Biochemist: A phenylalanine on a loop sits amid the site we are discussing, on a bifunctional DNA-formamidopyrimidine glycosylase/DNA-(apurinic or apyrimidinic site) lyase from the Asgard group.

The target sequence, possibly one domain, is: MPEGPEVECVKNALQKLVGEKIKKIGLTEQSQKYKKYQGKSKQFEYFIGKTIRKITRYGKYLVWEFDSKKVILNHLGMTGMWYLSNNGEDIKSATHPKLFIETVSGINAVFSDIRNFGQLRIFNNLSEIKKYSPIKDLGIDGLTLPFPTELFIKKLDEKKYVNKQIANILLDQKLVAGIGNIYKSESLHLAKIDPRKIVKNLSLEEKKRLASAISQILQKAVKSGGSSISTYRLPSGEEGSGQQWHQVYRKQYCANCNSKIEKIIQNKRTTYFCPKCQK

The starting minibinder, 90 residues long, is: QDFFDKYKNKKDFYKLLDIIGDVLKDDFGMYDEMDDVDAEFLEHYFGEDLKEELSGKKTKEEFIDALIEFLKYMFLIDFSKYRDFLEKKL

How do they meet?

Structural biologist: The structures and all changes in binding are computed, not measured. That phenylalanine is target F117, surrounded by binder L24, F28, M34, V37, F41, Y45 and F75. The binder's acidic helix 3 reaches target R250 and R269, while helix 6 lies against target K35 and K36. Each trial mutates the best design so far, the template.

Biochemist: Would the F75L variant bind less well than the starting template?

Structural biologist: Yes, it is predicted to bind less well. Binder F75, in helix 6, rests against target F117. The variant has no reliably placed complex, so I can only infer that the smaller leucine fails to replace the contact between rings.

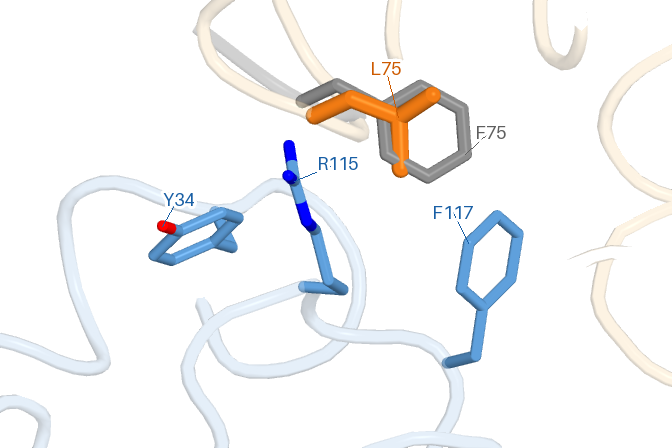
F75L, with the old side chain gray, the new one orange, and target Y34, R115 and F117 blue. Dashes in these pictures mark polar contacts in a single prediction; some don't hold up in repeat predictions, and the text doesn't count them.

Biochemist: Would M34R+F41R be a step backward?

Structural biologist: Yes, predicted binding worsens. Binder M34 in helix 3 touches target M78 and F117, and binder F41 in helix 4 also meets F117. Charged groups probably suit this greasy patch poorly, but the variant's placement is uncertain, and this trial cannot separate the mutations.

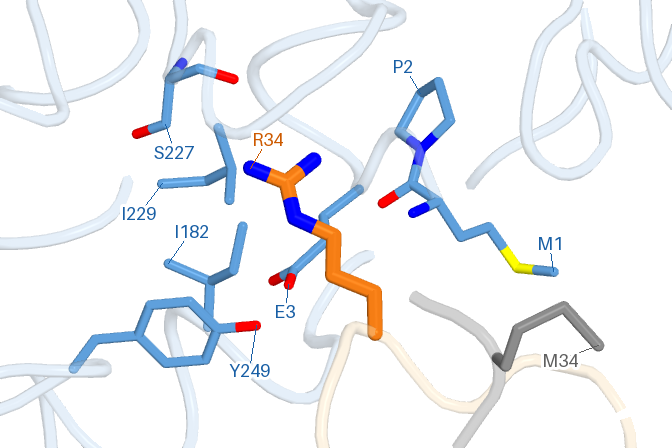
M34R, with the variant laid onto the earlier pose, near target M1, E3, I229 and Y249.

Biochemist: How would you rate F41R alone?

Structural biologist: Most likely harmful, by the prediction. No trustworthy pose emerges, but replacing the ring that touches target F117 is enough to do damage, perhaps because burying a charge is costly. Whether M34R adds harm remains open.

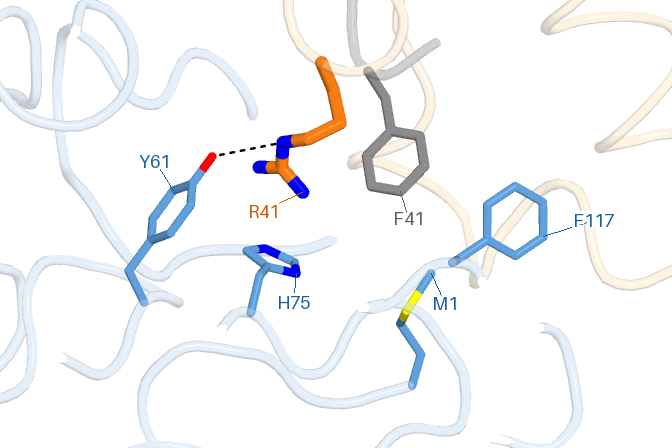
F41R beside target M1, Y61, H75 and F117.

Biochemist: Would M34L+Y45W bind less well than the template?

Structural biologist: No, it is expected to bind about as well, so the template stays. Binder L34 still touches target M78 and F117. In helix 4, binder W45 keeps the tyrosine's packing and reaches target Q119, but gives up hydrogen bonds to target K36 and the N116 backbone. Binder Y73 also loses its backbone bond to target K35. Gains and losses may cancel.

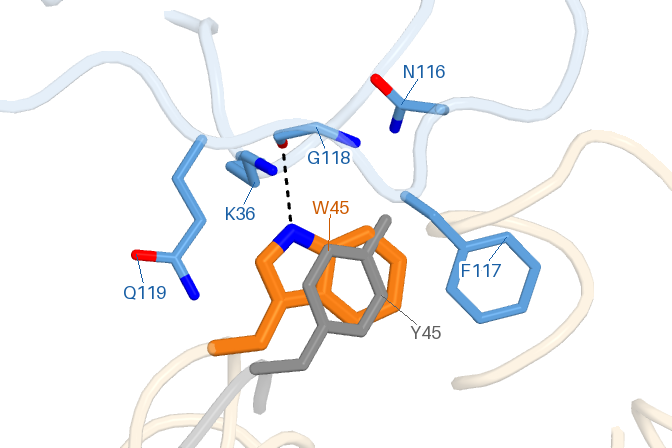
Y45W among target K36, N116, F117 and Q119.

Biochemist: Would D35K set the binder back?

Structural biologist: Yes, modelled binding weakens. Binder D35, in helix 3, lies against target R269 and hydrogen-bonds to it through the backbone. The lysine variant cannot be positioned with confidence, though repulsion from that arginine is a reasonable guess.

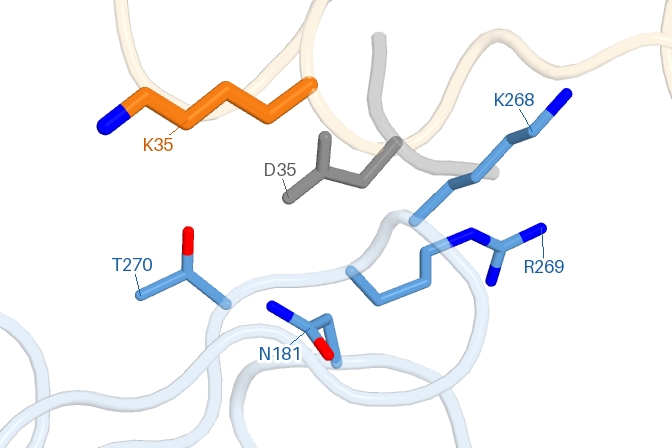
D35K near target N181, K268, R269 and T270.

Biochemist: Rate D38G+L76V as a change to binding.

Structural biologist: Probably harmful, as computed. Both are binder loop residues: D38 only grazes target R269, while L76 leans on target K33 and Y34. Glycine might loosen its loop, or valine might fall short of its partners. Without a dependable structure or separate variants, I cannot say which.

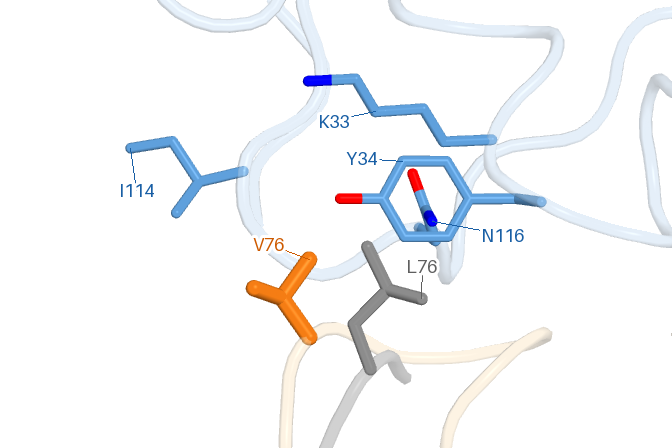
L76V with target K33, Y34, I114 and N116.

Biochemist: Would the Y45L variant bind more weakly than the template?

Structural biologist: No, it is predicted to bind far better, and it becomes the template. Leucine drops the tyrosine's hydrogen bonds but still presses against target K36 and F117, and binder H44 gains a hydrogen bond to target Y132. I infer that a compact nonpolar side chain fits here better than a large ring, even one making polar contacts.

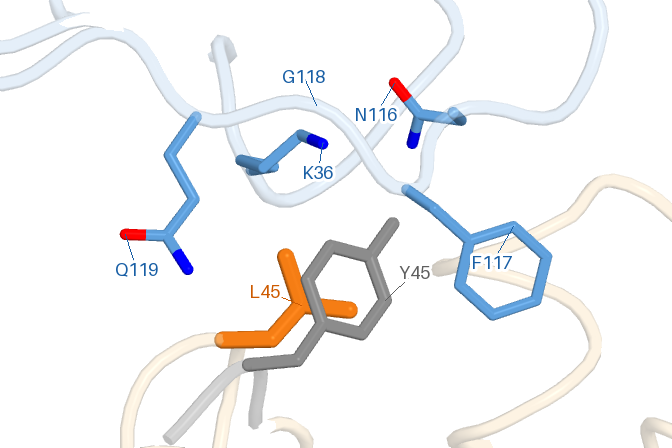
Y45L among target K36, N116, F117 and Q119.

Biochemist: Would L45H be a step backward from there?

Structural biologist: Yes, predicted binding worsens sharply. Histidine touches target F117 and hydrogen-bonds to the backbone there and at N116, but leaves target K36. Binder F41 loses target H75, binder E33 loses its backbone bond to target M1, and binder D32 switches from target T270 to Y272. The new bonds may not repay the cost of taking a polar ring out of water.

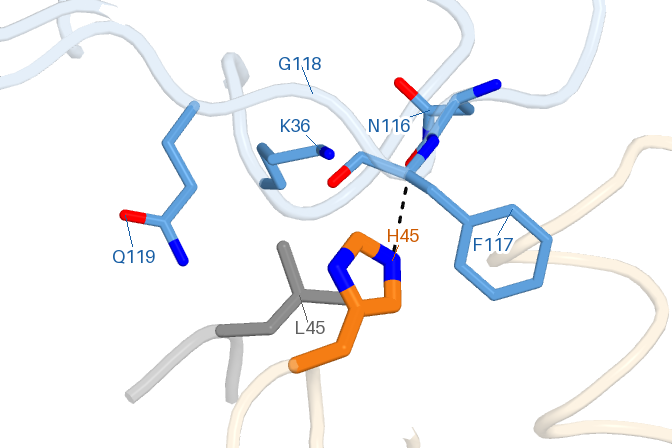
L45H facing target K36, N116, F117 and Q119.

Biochemist: How does Y73S rate?

Structural biologist: Most likely beneficial in the prediction, and it is carried forward. This helix 6 position keeps its backbone-to-backbone hydrogen bond with target K35. The serine now also nestles against that lysine, as does binder D49. Removing the bulky ring may let the surfaces settle closer.

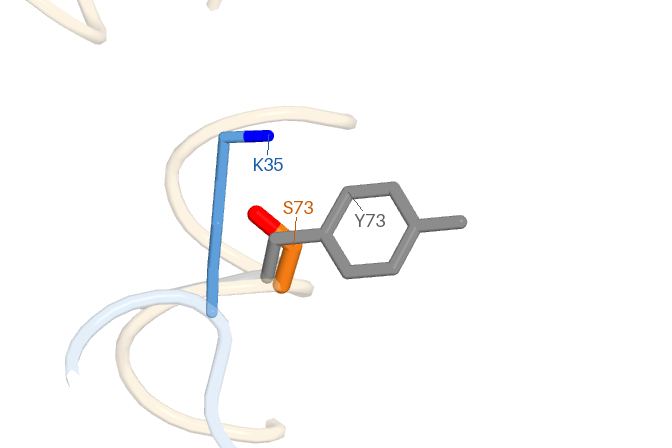
Y73S beside target K35.

Biochemist: Would D35E bind less well than that template?

Structural biologist: No, it is modelled to bind better, and it joins the template. Binder D35 forms a salt bridge with target R269 but sits near target E3, another acid. Glutamate shows neither interaction, still lies along R269, and hydrogen-bonds to target N181 and T270. Binder D32 trades T270 for a salt bridge with target R250 and a hydrogen bond to Y272, while binder D36 pairs with R269. The extra length seems to let the whole acidic stretch find better partners.

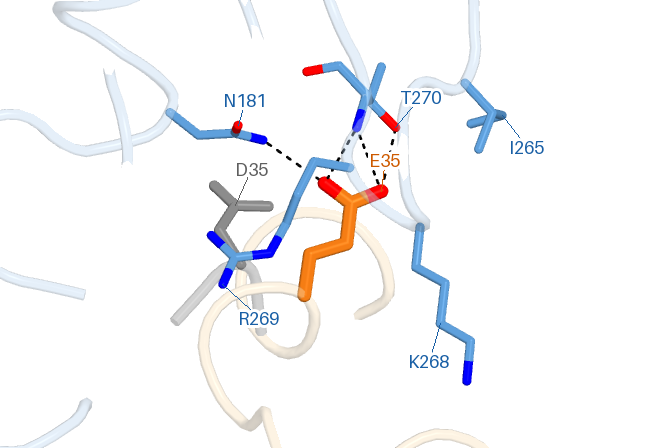
D35E, with the old binder laid onto the new pose, near target N181, R269 and T270.

Biochemist: Would L45Q lose ground?

Structural biologist: Yes, computed binding worsens. Glutamine touches target Q119 instead of F117, and a new salt bridge between binder D18 and target K268 apparently does not compensate. As with histidine, the result suggests that this position prefers a nonpolar side chain.

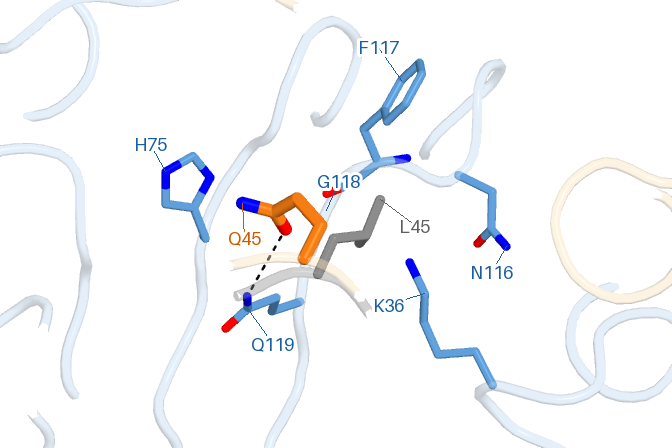
L45Q among target K36, H75, F117 and Q119.

Biochemist: What is your rating of M74E?

Structural biologist: Most likely neutral for predicted binding, so methionine stays. This helix 6 residue loses its packing against target K36 but retains its backbone hydrogen bond to target N116, which may matter more than the side chain.

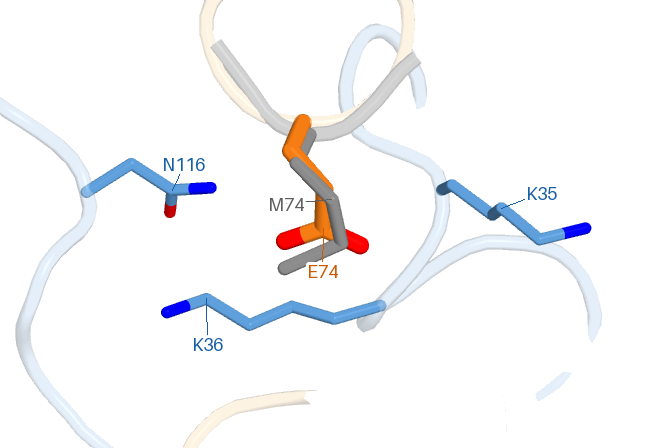
M74E near target K35, K36 and N116.

Biochemist: Would L24F+Y31E hold the target less well?

Structural biologist: No, better binding is predicted, and both mutations enter the template. In helix 2, binder L24 only brushes target F117, whereas F24 sits against it. Binder position 31, in helix 3, has no lasting target contact before or after. Binder V37 takes over target M78 from binder M34, and binder F41 and L45 reach target H75 and Q119, respectively. Fuller enclosure of F117 is a plausible reason, but neither mutation is tested alone.

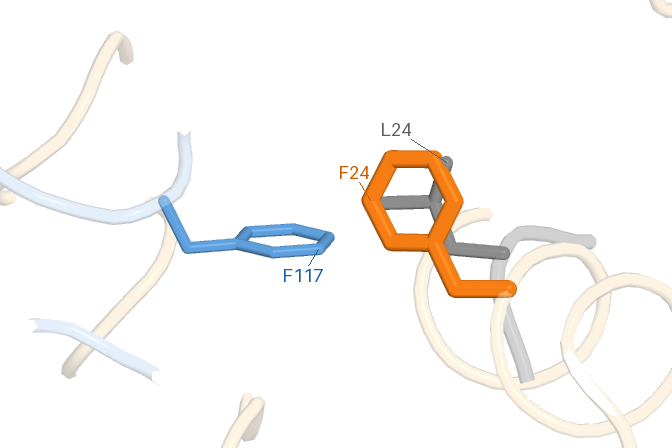
L24F beside target F117.

Biochemist: Would L76Q be a step backward?

Structural biologist: No, the prediction is more like standing still, and the template keeps leucine. Glutamine preserves the contacts with target K33 and Y34 and adds a hydrogen bond to the K33 backbone, which may merely replace one to water.

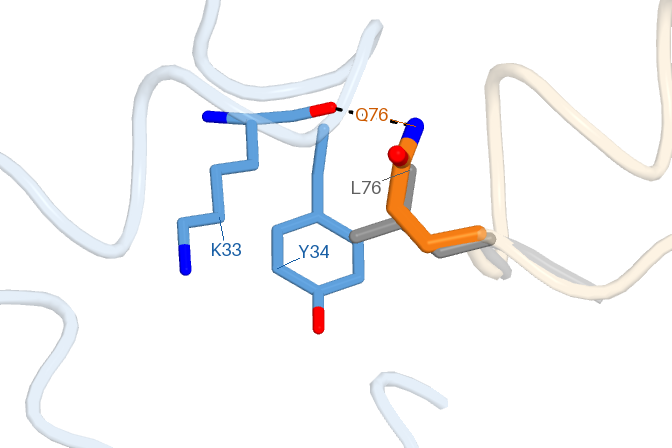
L76Q next to target K33 and Y34.

Biochemist: Rate E53W+L76H for binding.

Structural biologist: Very harmful, most likely, on the computed evidence. In helix 5, binder E53 forms a salt bridge with target K35, which tryptophan can only lean against. Binder H76 still touches target K33 and Y34. Farther away, binder M34 and V37 lose target F117, and binder E33 loses its salt bridge with target R250, despite some new packing by helix 3. Losing the charge pair at K35 may shift the binder, but the blame cannot be assigned to either mutation.

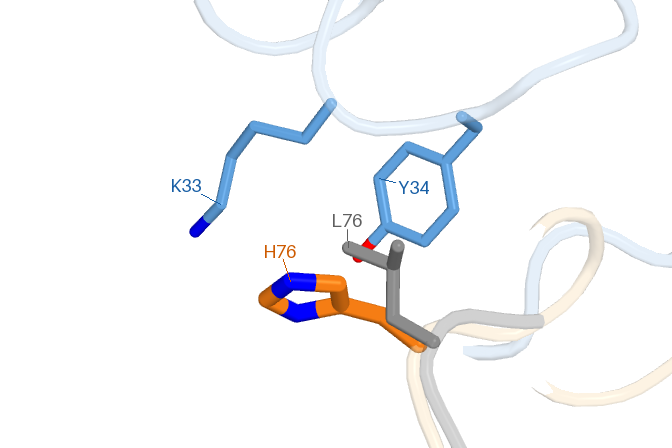
L76H next to target K33 and Y34.

Biochemist: Would S73G+M74E bind less well than the template?

Structural biologist: No, about as well by prediction, leaving the template unchanged. Both binder positions lose their packing on the target K35 and K36 stretch, yet their backbone hydrogen bonds to target K35 and N116 survive. The main chain seems to do much of the work here.

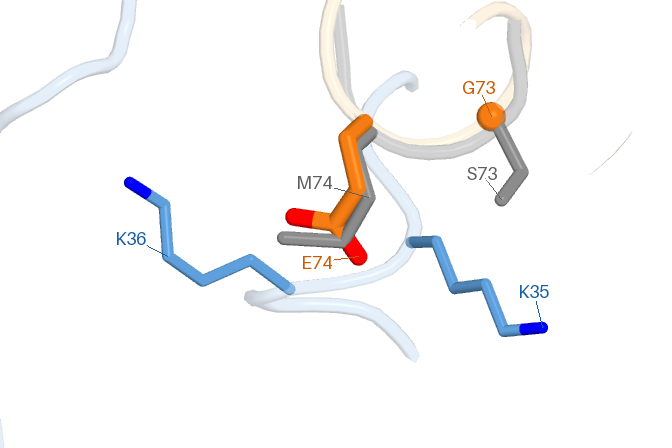
S73G+M74E alongside target K35 and K36.

Biochemist: Would D36K be a setback?

Structural biologist: Yes, predicted binding becomes far worse. Binder D36, in helix 3, touches target M1 and forms a salt bridge with target R269. Lysine instead meets target Q173 and the L171 backbone, and lies against the like-charged target K60. Binder E35 loses hydrogen bonds to target N181 and T270. Reversing the charge probably disrupts the polar network beyond what added packing elsewhere can repay.

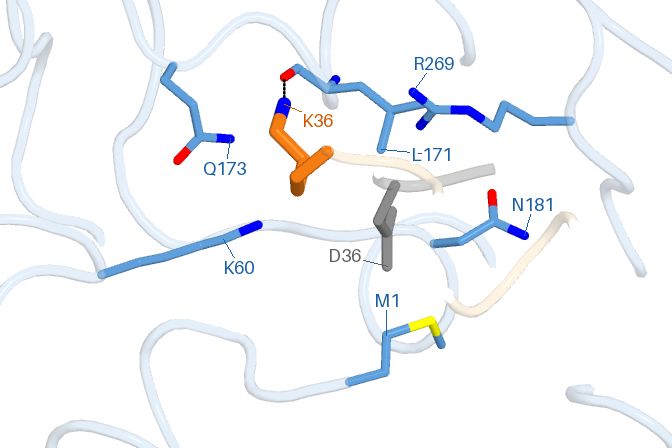
D36K among target M1, K60, L171, Q173 and R269.

Biochemist: Which design comes out best overall?

Structural biologist: The one carrying L24F+Y31E+D35E+Y45L+Y73S, predicted to bind far better than the start, with a confidently modelled interface.

Its sequence is: QDFFDKYKNKKDFYKLLDIIGDVFKDDFGMEDEMEDVDAEFLEHLFGEDLKEELSGKKTKEEFIDALIEFLKSMFLIDFSKYRDFLEKKL

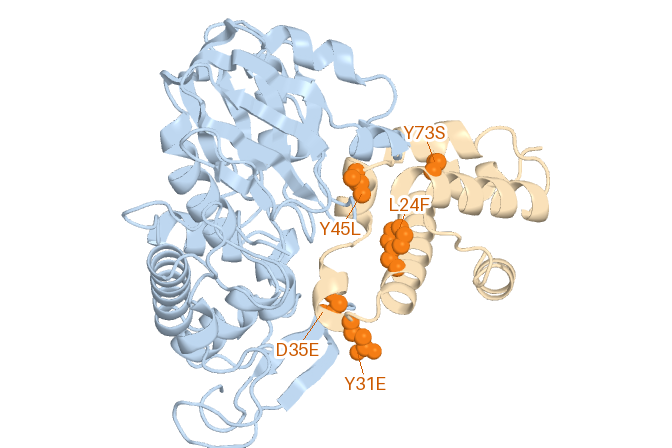
The final complex, with the target pale blue, the binder pale orange, and side chains that differ from the start as orange spheres.

Biochemist: So what does this target want from a binder?

Structural biologist: The predictions favor a nonpolar cradle around target F117, built from binder F24, F28, M34, V37, F41, L45 and F75. Keep the rings at 41 and 75, and choose leucine at 45 over tyrosine, histidine or glutamine.

They also favor an acidic helix 3, with binder D32 and E33 facing target R250, E35 reaching target N181 and T270, and D36 and the adjacent loop's D38 pairing with target R269. Binder positions 73 and 74 supply backbone hydrogen bonds, with a small residue preferred at 73. Binder 76 accepts leucine or glutamine, and binder E53 is prudently kept opposite target K35.

Avoid lysine at binder 35 or 36 and arginine at 41, and do not trade nonpolar packing around target F117 for extra hydrogen bonds.